Our target was a MaoC domain protein dehydratase from Alphaproteobacteria. Its site combined hydrophobic helical surfaces, a strand with exposed backbone, and a loop carrying an arginine.

Here is the target: MAGREGPQEIGRFTFTQEEIARFAGAFDPQPFHVDAAAAAASPFGGLVASGWHTACVWMGLFVRANGAVDGLPADHPAVLSPVGVGFGMSDLKWLAPVRAGDTLTFFTEVLEARPSGSRPGWTIFHRRNSARREDGTEVLTFELKHMAPDGPL

And here is the starting minibinder, 66 residues long: SNFLIYYFEFLQLLGDDDSDEAPDLGFEMHEIAQKIYNGEDNEEVEEELKDVMKRALEAKIRKLRQ

Predicted structure:
Amino acid sequence: MAGREGPQEIGRFTFTQEEIARFAGAFDPQPFHVDAAAAAASPFGGLVASGWHTACVWMGLFVRANGAVDGLPADHPAVLSPVGVGFGMSDLKWLAPVRAGDTLTFFTEVLEARPSGSRPGWTIFHRRNSARREDGTEVLTFELKHMAPDGPL
Amino acid sequence: SNFLIYYFEFLQLLGDDDSDEAPDLGFEMHEIAQKIYNGEDNEEVEEELKDVMKRALEAKIRKLRQ
Repeated sequence: MAGREGPQEIGRFTFTQEEIARFAGAFDPQPFHVDAAAAAASPFGGLVASGWHTACVWMGLFVRANGAVDGLPADHPAVLSPVGVGFGMSDLKWLAPVRAGDTLTFFTEVLEARPSGSRPGWTIFHRRNSARREDGTEVLTFELKHMAPDGPL
Repeated sequence: SNFLIYYFEFLQLLGDDDSDEAPDLGFEMHEIAQKIYNGEDNEEVEEELKDVMKRALEAKIRKLRQ
């Protein structure tokens, strides 16, 4: 049905130098994500967040925006339950660097929603997701296919 | 956090596959996540995770060969 809303804001997050280095130290320890001197010497000219850091923040904000249990870390398996069941991710792009001090606004846009024929009471969603800096620059985009119980998603 | 990175990798393996296999694998991964949350992160659950990841890879390979 035509009449879908455009991108909907699901939250904001400010990336600090400490958070950038801590995430990357655990999950994506390239020098320009963890070491300020190495980052300054790199083509980035300074410390930048891992692209995976931005995707993880998106997921945490998305789950919380849709009624997730408060107080659980974003990587906790229960955080994934309120969004239902993911079954596809495509077109992932990290389009611009994210630096210490940047505040990103995160979005989801439903491209298609239809009842599941094989699982009554569930809705199949196809979403385009994104994040942008305050100056409007997109830094992250990807598409997601997931199924959730019928409701406000 | 380690699980969420693996979860994104799993989702990328499935991509935009429109077969019935992708939702079925999605539900299996969801059950594994629930077991981990309930404190059942043991060798059996790790083998279940390896199997689901292997089948997601096999599904991607079949799609690429079409």

Every structure and every binding outcome that I describe was computed, not measured by experiment.

At the outset, the binder's first helix set F8 among target W52, A55, C56, M59 and M89, while its second laid F27 against target V85, R119, W122 and M147. Watch out, because the target has its own F27. Substitutions always refer to the binder, and each design was built on and compared with the best so far, the incumbent.

We began with A22I and H30Y, which the calculation strongly disfavored. Both second-helix positions kept their target partners, F87 for the isoleucine, S81 and V85 for the tyrosine. But binder N2, F3 and I5 lost contacts, so the added bulk may have shifted the first helix.

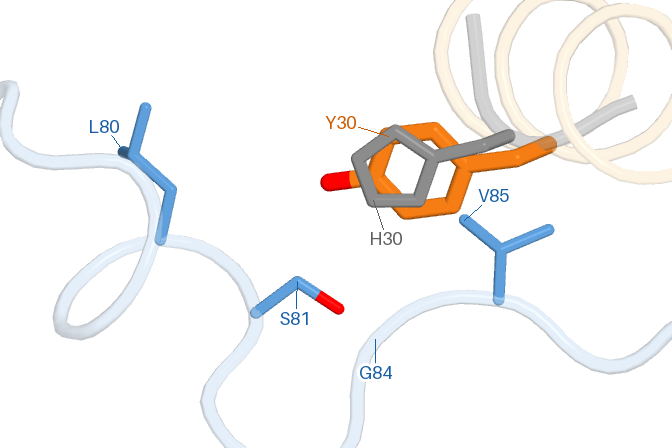
H30Y beside target L80, S81, G84 and V85, with the old side chain gray, the new one orange and target residues blue. Throughout, dashed lines are the polar contacts of just the one model drawn; some don't hold up in repeat predictions, and the text doesn't count them.

D18V with H30T was predicted to be very damaging. Binder D18 had only grazed target K145, while H30 had rested on target S81 and V85. The variant could not be placed reliably, leaving the cause open.

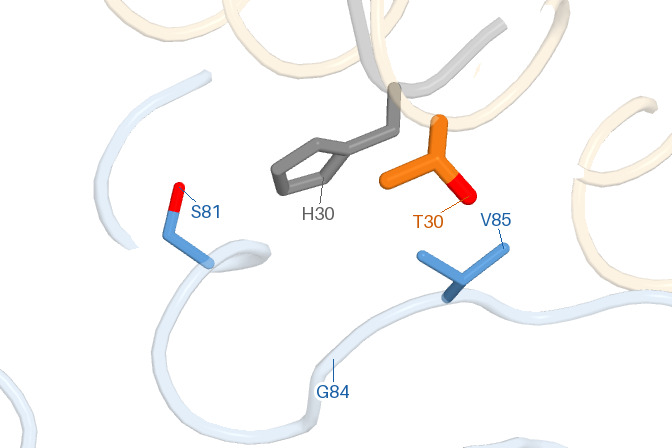
H30T, overlaid on the incumbent's pose, near target S81, G84 and V85.

Next came F10Y, D17L, F27M and A33L, and computed binding fell sharply, with no dependable structure. Three of these positions had scarcely met the target, so I suspect the loss of the binder's aromatic ring against target W122 and its neighbors.

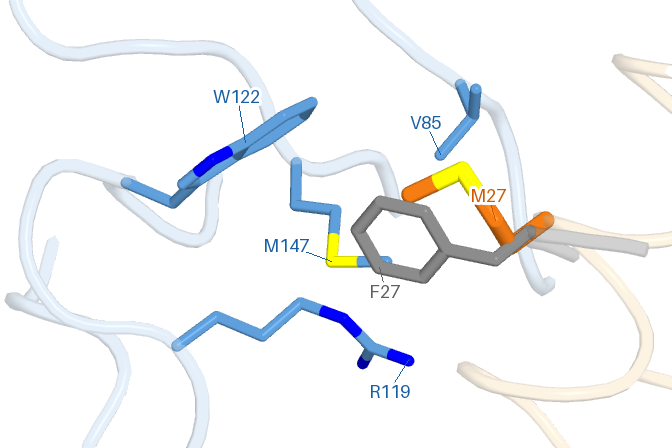
F27M among target V85, R119, W122 and M147.

The pair L14A and Y37F was far inferior by the score. Alanine shortened a side chain that had touched target F87, and phenylalanine removed the hydroxyl from a ring lying on target H76, P77 and A78. The new pose was too uncertain to separate their effects.

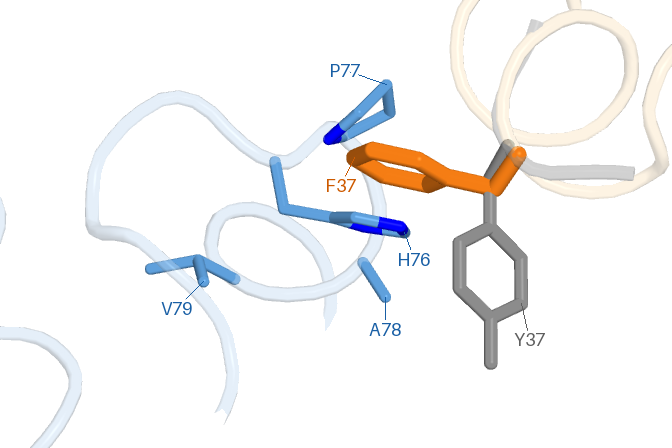
Y37F, overlaid on the incumbent's pose, beside target H76, P77, A78 and V79.

A design with S1A, Y7W, D16K and F27W was predicted to bind much more weakly, and its placement was unresolved. Binder Y7 had hydrogen-bonded to the backbone of target G86, and binder F27 already had close neighbors. Tryptophan may have been too bulky at either spot.

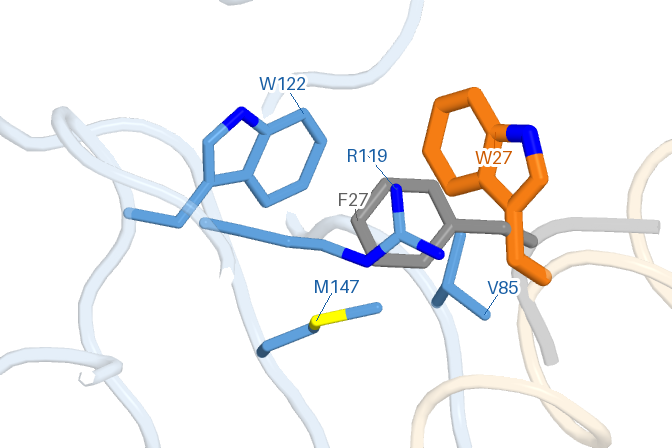
F27W with target V85, R119, W122 and M147.

With I5M and D17V, computed binding went up, and this became the incumbent. Methionine kept isoleucine's contacts with target F27 and W52, its flexible chain perhaps fitting those rings better. Valine had no lasting contact where aspartate had brushed target K145. Binder Y7 gained target M59, although binder F3 left target L80, and backbone hydrogen bonds to target M89 and K145 were lost. Neither substitution could take the credit alone.

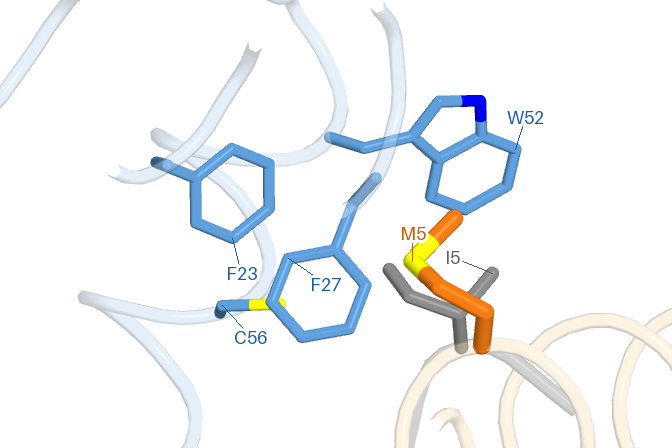
I5M beside target F23, F27, W52 and C56.

Together, L4I, A22I, P23L and F27D were heavily disfavored by the calculation, and no trustworthy pose emerged. Aspartate at binder position 27 might seem a match for target R119, but it probably put a charge where the ring had covered nonpolar surface on target V85, W122 and M147.

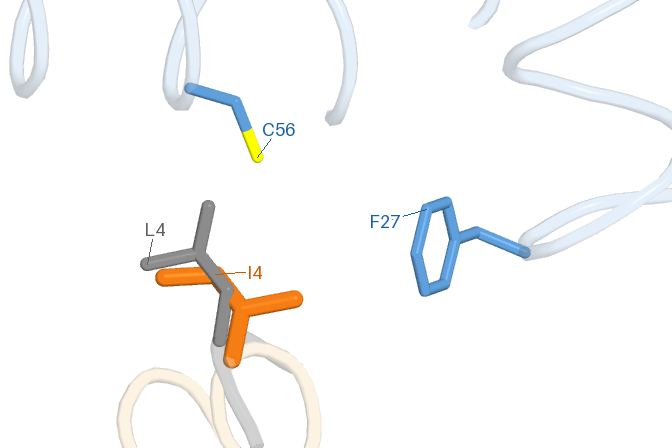
L4I, overlaid on the incumbent's pose, near target F27 and C56.

Then Q12L and G26A gave a design predicted to bind more weakly. Leucine kept glutamine's contact with target M89 and added L92, while alanine settled on target V85 and F87, which glycine had only skimmed. However, binder N2 lost target F27, and binder Y7 lost both target M59 and its hydrogen bond to G86. The local gains apparently came at a price elsewhere.

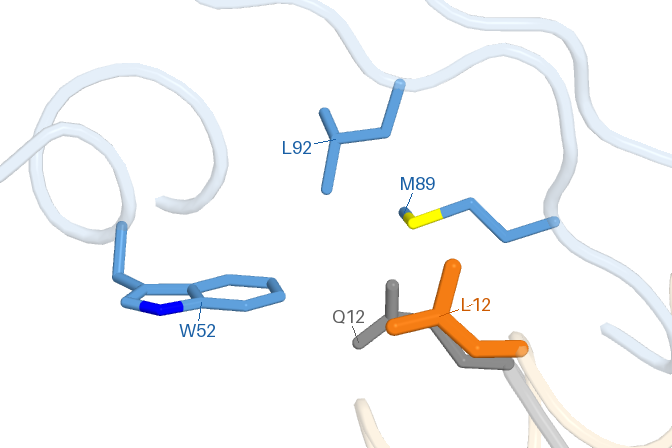
Q12L near target W52, M89 and L92.

L4I with Q34K was predicted to be advantageous, and both were carried forward. Isoleucine touched target C56 just as leucine had, and neither glutamine nor lysine at binder position 34 held a stable contact at this stage. The backbone of binder V17 gained a hydrogen bond to target K145, while binder Y7 slipped off target M59. These contacts offered no clear explanation.

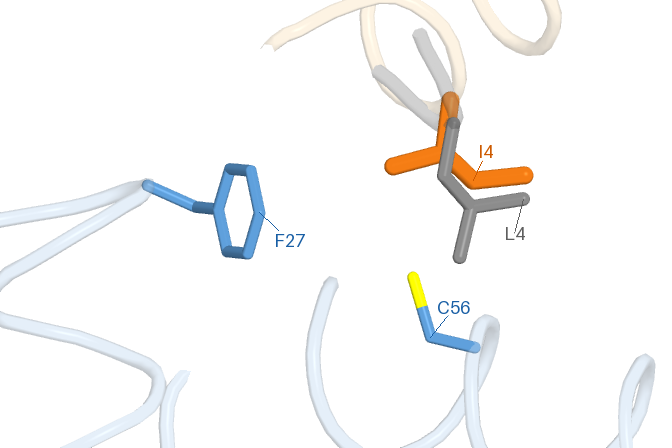
L4I beside target F27 and C56.

With M5W, F8I, A22V and F27I, computed binding dropped steeply, and the binder had no well-defined position. Both of its central phenylalanines had become smaller, branched residues, which plausibly could not cover the surfaces around target W52 and W122.

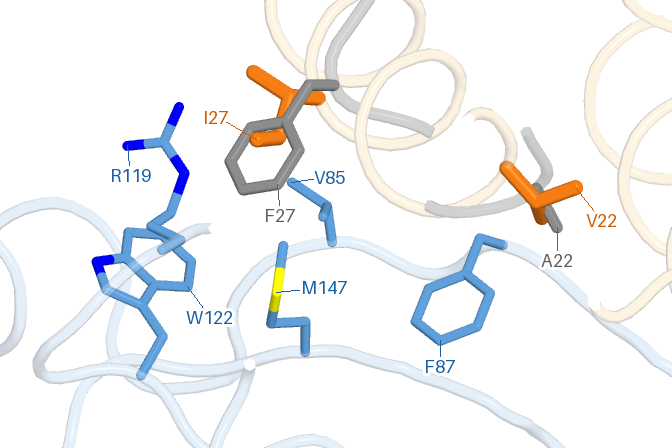
F27I and A22V with target V85, F87, R119, W122 and M147.

N2V, L11V, Q12R and F27Y made a design far inferior by the score, again without a reliable pose. Binder L11 had lain along target G86 through M89, sharing a backbone hydrogen bond with M89. Valine is shorter and less comfortable in a helix, so it may have disturbed that arrangement, though its companions could also have contributed.

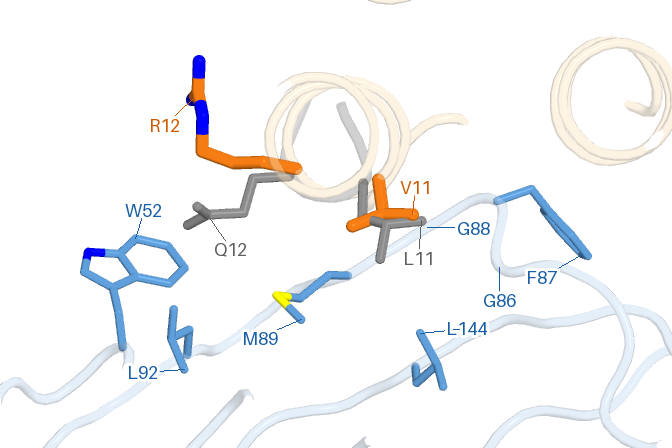
L11V and Q12R near target W52, G86 through M89, L92 and L144.

The combination of Q12L, P23I, H30N and D51S was predicted to bind more tightly and took over as incumbent. Where glutamine had met only target M89, leucine also reached W52 and L92. Isoleucine retained proline's contacts with target F87 and M147, asparagine retained histidine's with target V85, and position 51, in the binder's third helix, stayed out of contact. Broader hydrophobic packing may have outweighed the loss of backbone hydrogen bonds to target K145 and of a contact with target G88. Remember, though, that Q12L had fared worse alongside G26A, so any benefit seemed to depend on its company.

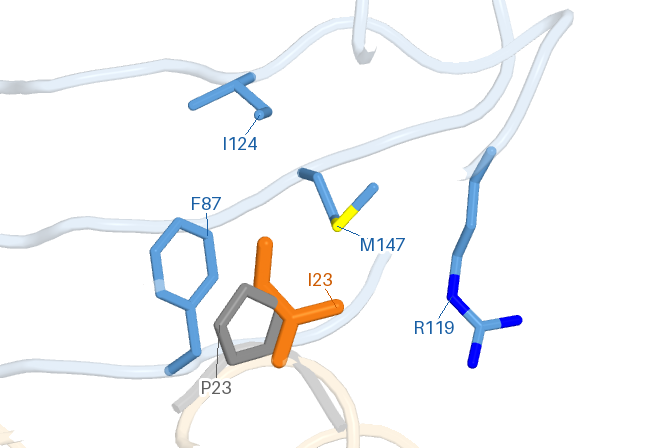
P23I among target F87, R119, I124 and M147.

S1E and M5F were predicted to be severely damaging. Binder position 1 still only brushed target F27, while phenylalanine kept methionine's contacts with target F27 and W52 and added F23. The contacts did not explain the drop; either the rigid ring or the new charge might have been responsible.

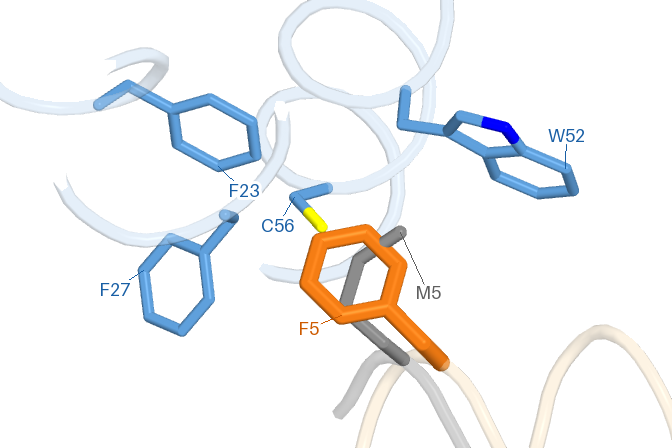
M5F beside target F23, F27, W52 and C56.

For S1L, D20M, I23L and K34S, computed binding went down a long way. Leucine preserved isoleucine's packing against target F87 and M147, and the other three positions lost only glancing contacts. Binder D24, however, lost its salt bridge to target R119, a plausible indirect cost.

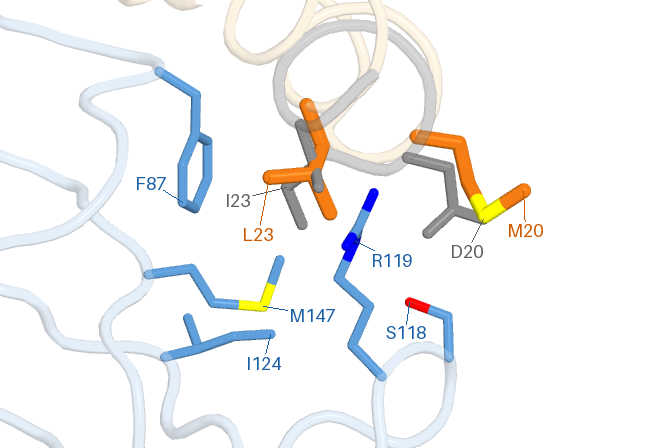
I23L and D20M with target F87, S118, R119, I124 and M147.

F8M with N30H was inferior by the score. The restored histidine kept target V85 and added a hydrogen bond to the backbone of target G84. Methionine held most of phenylalanine's partners but lost target C56, suggesting that it filled this hydrophobic patch less completely.

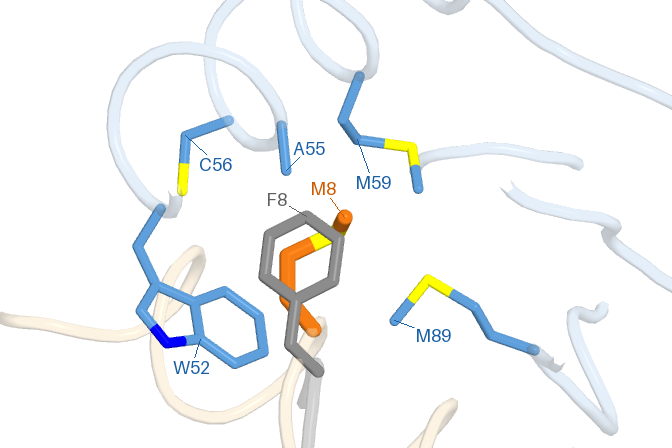
F8M among target W52, A55, C56, M59 and M89.

Then we had F10D and L12P, strongly disfavored by the calculation and with no credible placement. Binder F10 had hardly touched the target, but L12 had spanned target W52, M89 and L92. Proline lacks the backbone hydrogen that a helix uses, so it could have disrupted both that packing and the first helix.

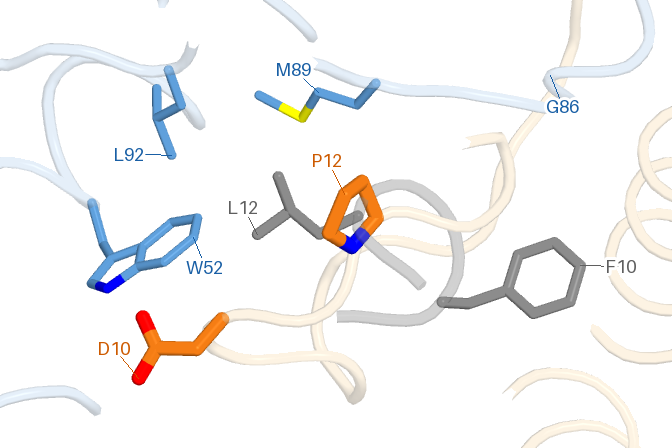
L12P and F10D, overlaid on the incumbent's pose, near target W52, G86, M89 and L92.

With M5F, Y7F, L11F and L14M, the binder was predicted to bind far more weakly, and its pose became uncertain. All four first-helix positions had touched the target. A ring replacing binder L11 might have crowded the target strand around F87, but nothing isolated that effect.

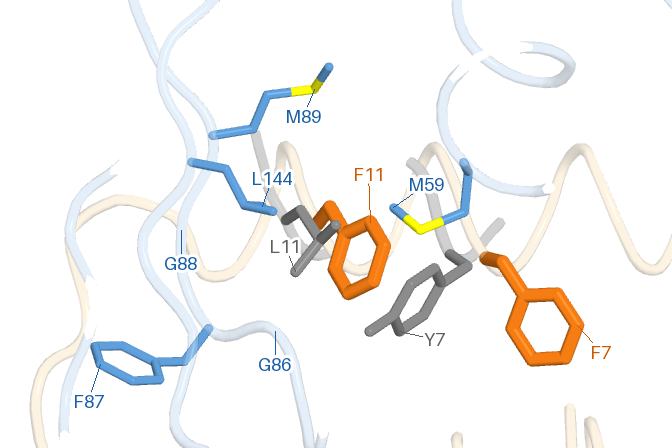
L11F and Y7F near target M59, G86 through M89, and L144.

The set I4V, F8K, L14F and D20E was predicted to be highly damaging. There was no reliable structure to inspect, but lysine at binder position 8 would presumably have buried a charge among target W52, M59 and M89, where phenylalanine had fitted.

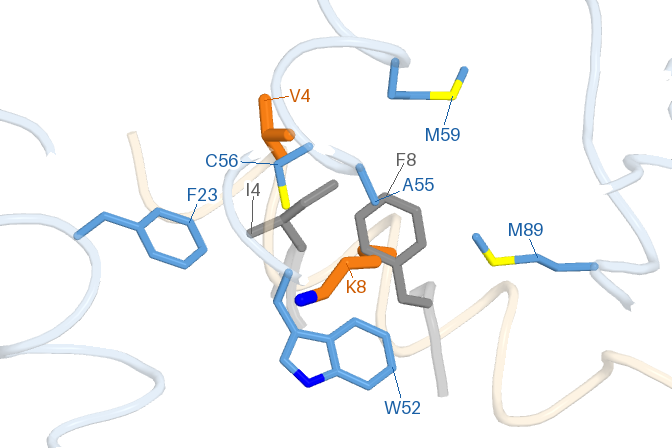
F8K and I4V with target F23, W52, A55, C56, M59 and M89.

So the overall best was the incumbent carrying L4I, I5M, Q12L, D17V, P23I, H30N, Q34K and D51S. It was far superior to the start by the score, and its interface was confidently predicted.

Here is its sequence: SNFIMYYFEFLLLLGDVDSDEAIDLGFEMNEIAKKIYNGEDNEEVEEELKSVMKRALEAKIRKLRQ

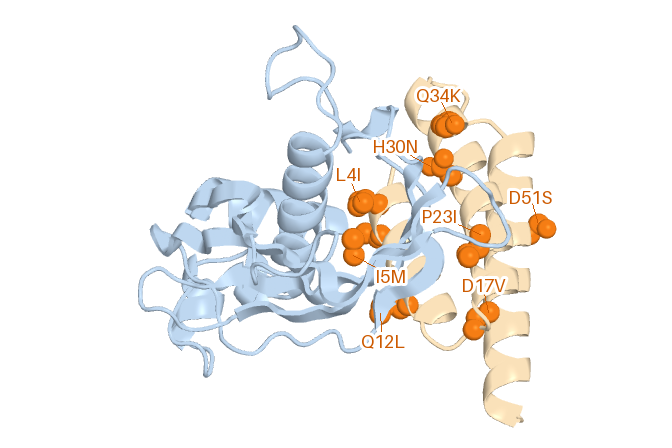
The whole final complex, with the target pale blue, the binder pale orange and side chains that differ from the start as orange spheres.

What, then, did this target want? The predictions favored two phenylalanine anchors on the binder: F8 against target W52, C56, M59 and M89, and F27 against target V85, R119, W122 and M147. Every design that replaced either fell behind, although always with other substitutions present.

Around those anchors, they favored nonpolar, nonaromatic side chains: binder I4 on target C56, flexible M5 on target F27 and W52, L11 along the target strand with its backbone bond to M89, L12 reaching target W52 and L92, and L14, A22 and I23 around target F87. The best design also held acidic D24 opposite target R119, compact N30 on target V85, and tyrosines 7 and 37 on the target's helices.

As far as combined substitutions could tell us, the predictions argued against charges at the anchors, aromatic rings at binder positions 5 and 11, and proline in the first helix. And an extra contact, by itself, was no promise of tighter computed binding.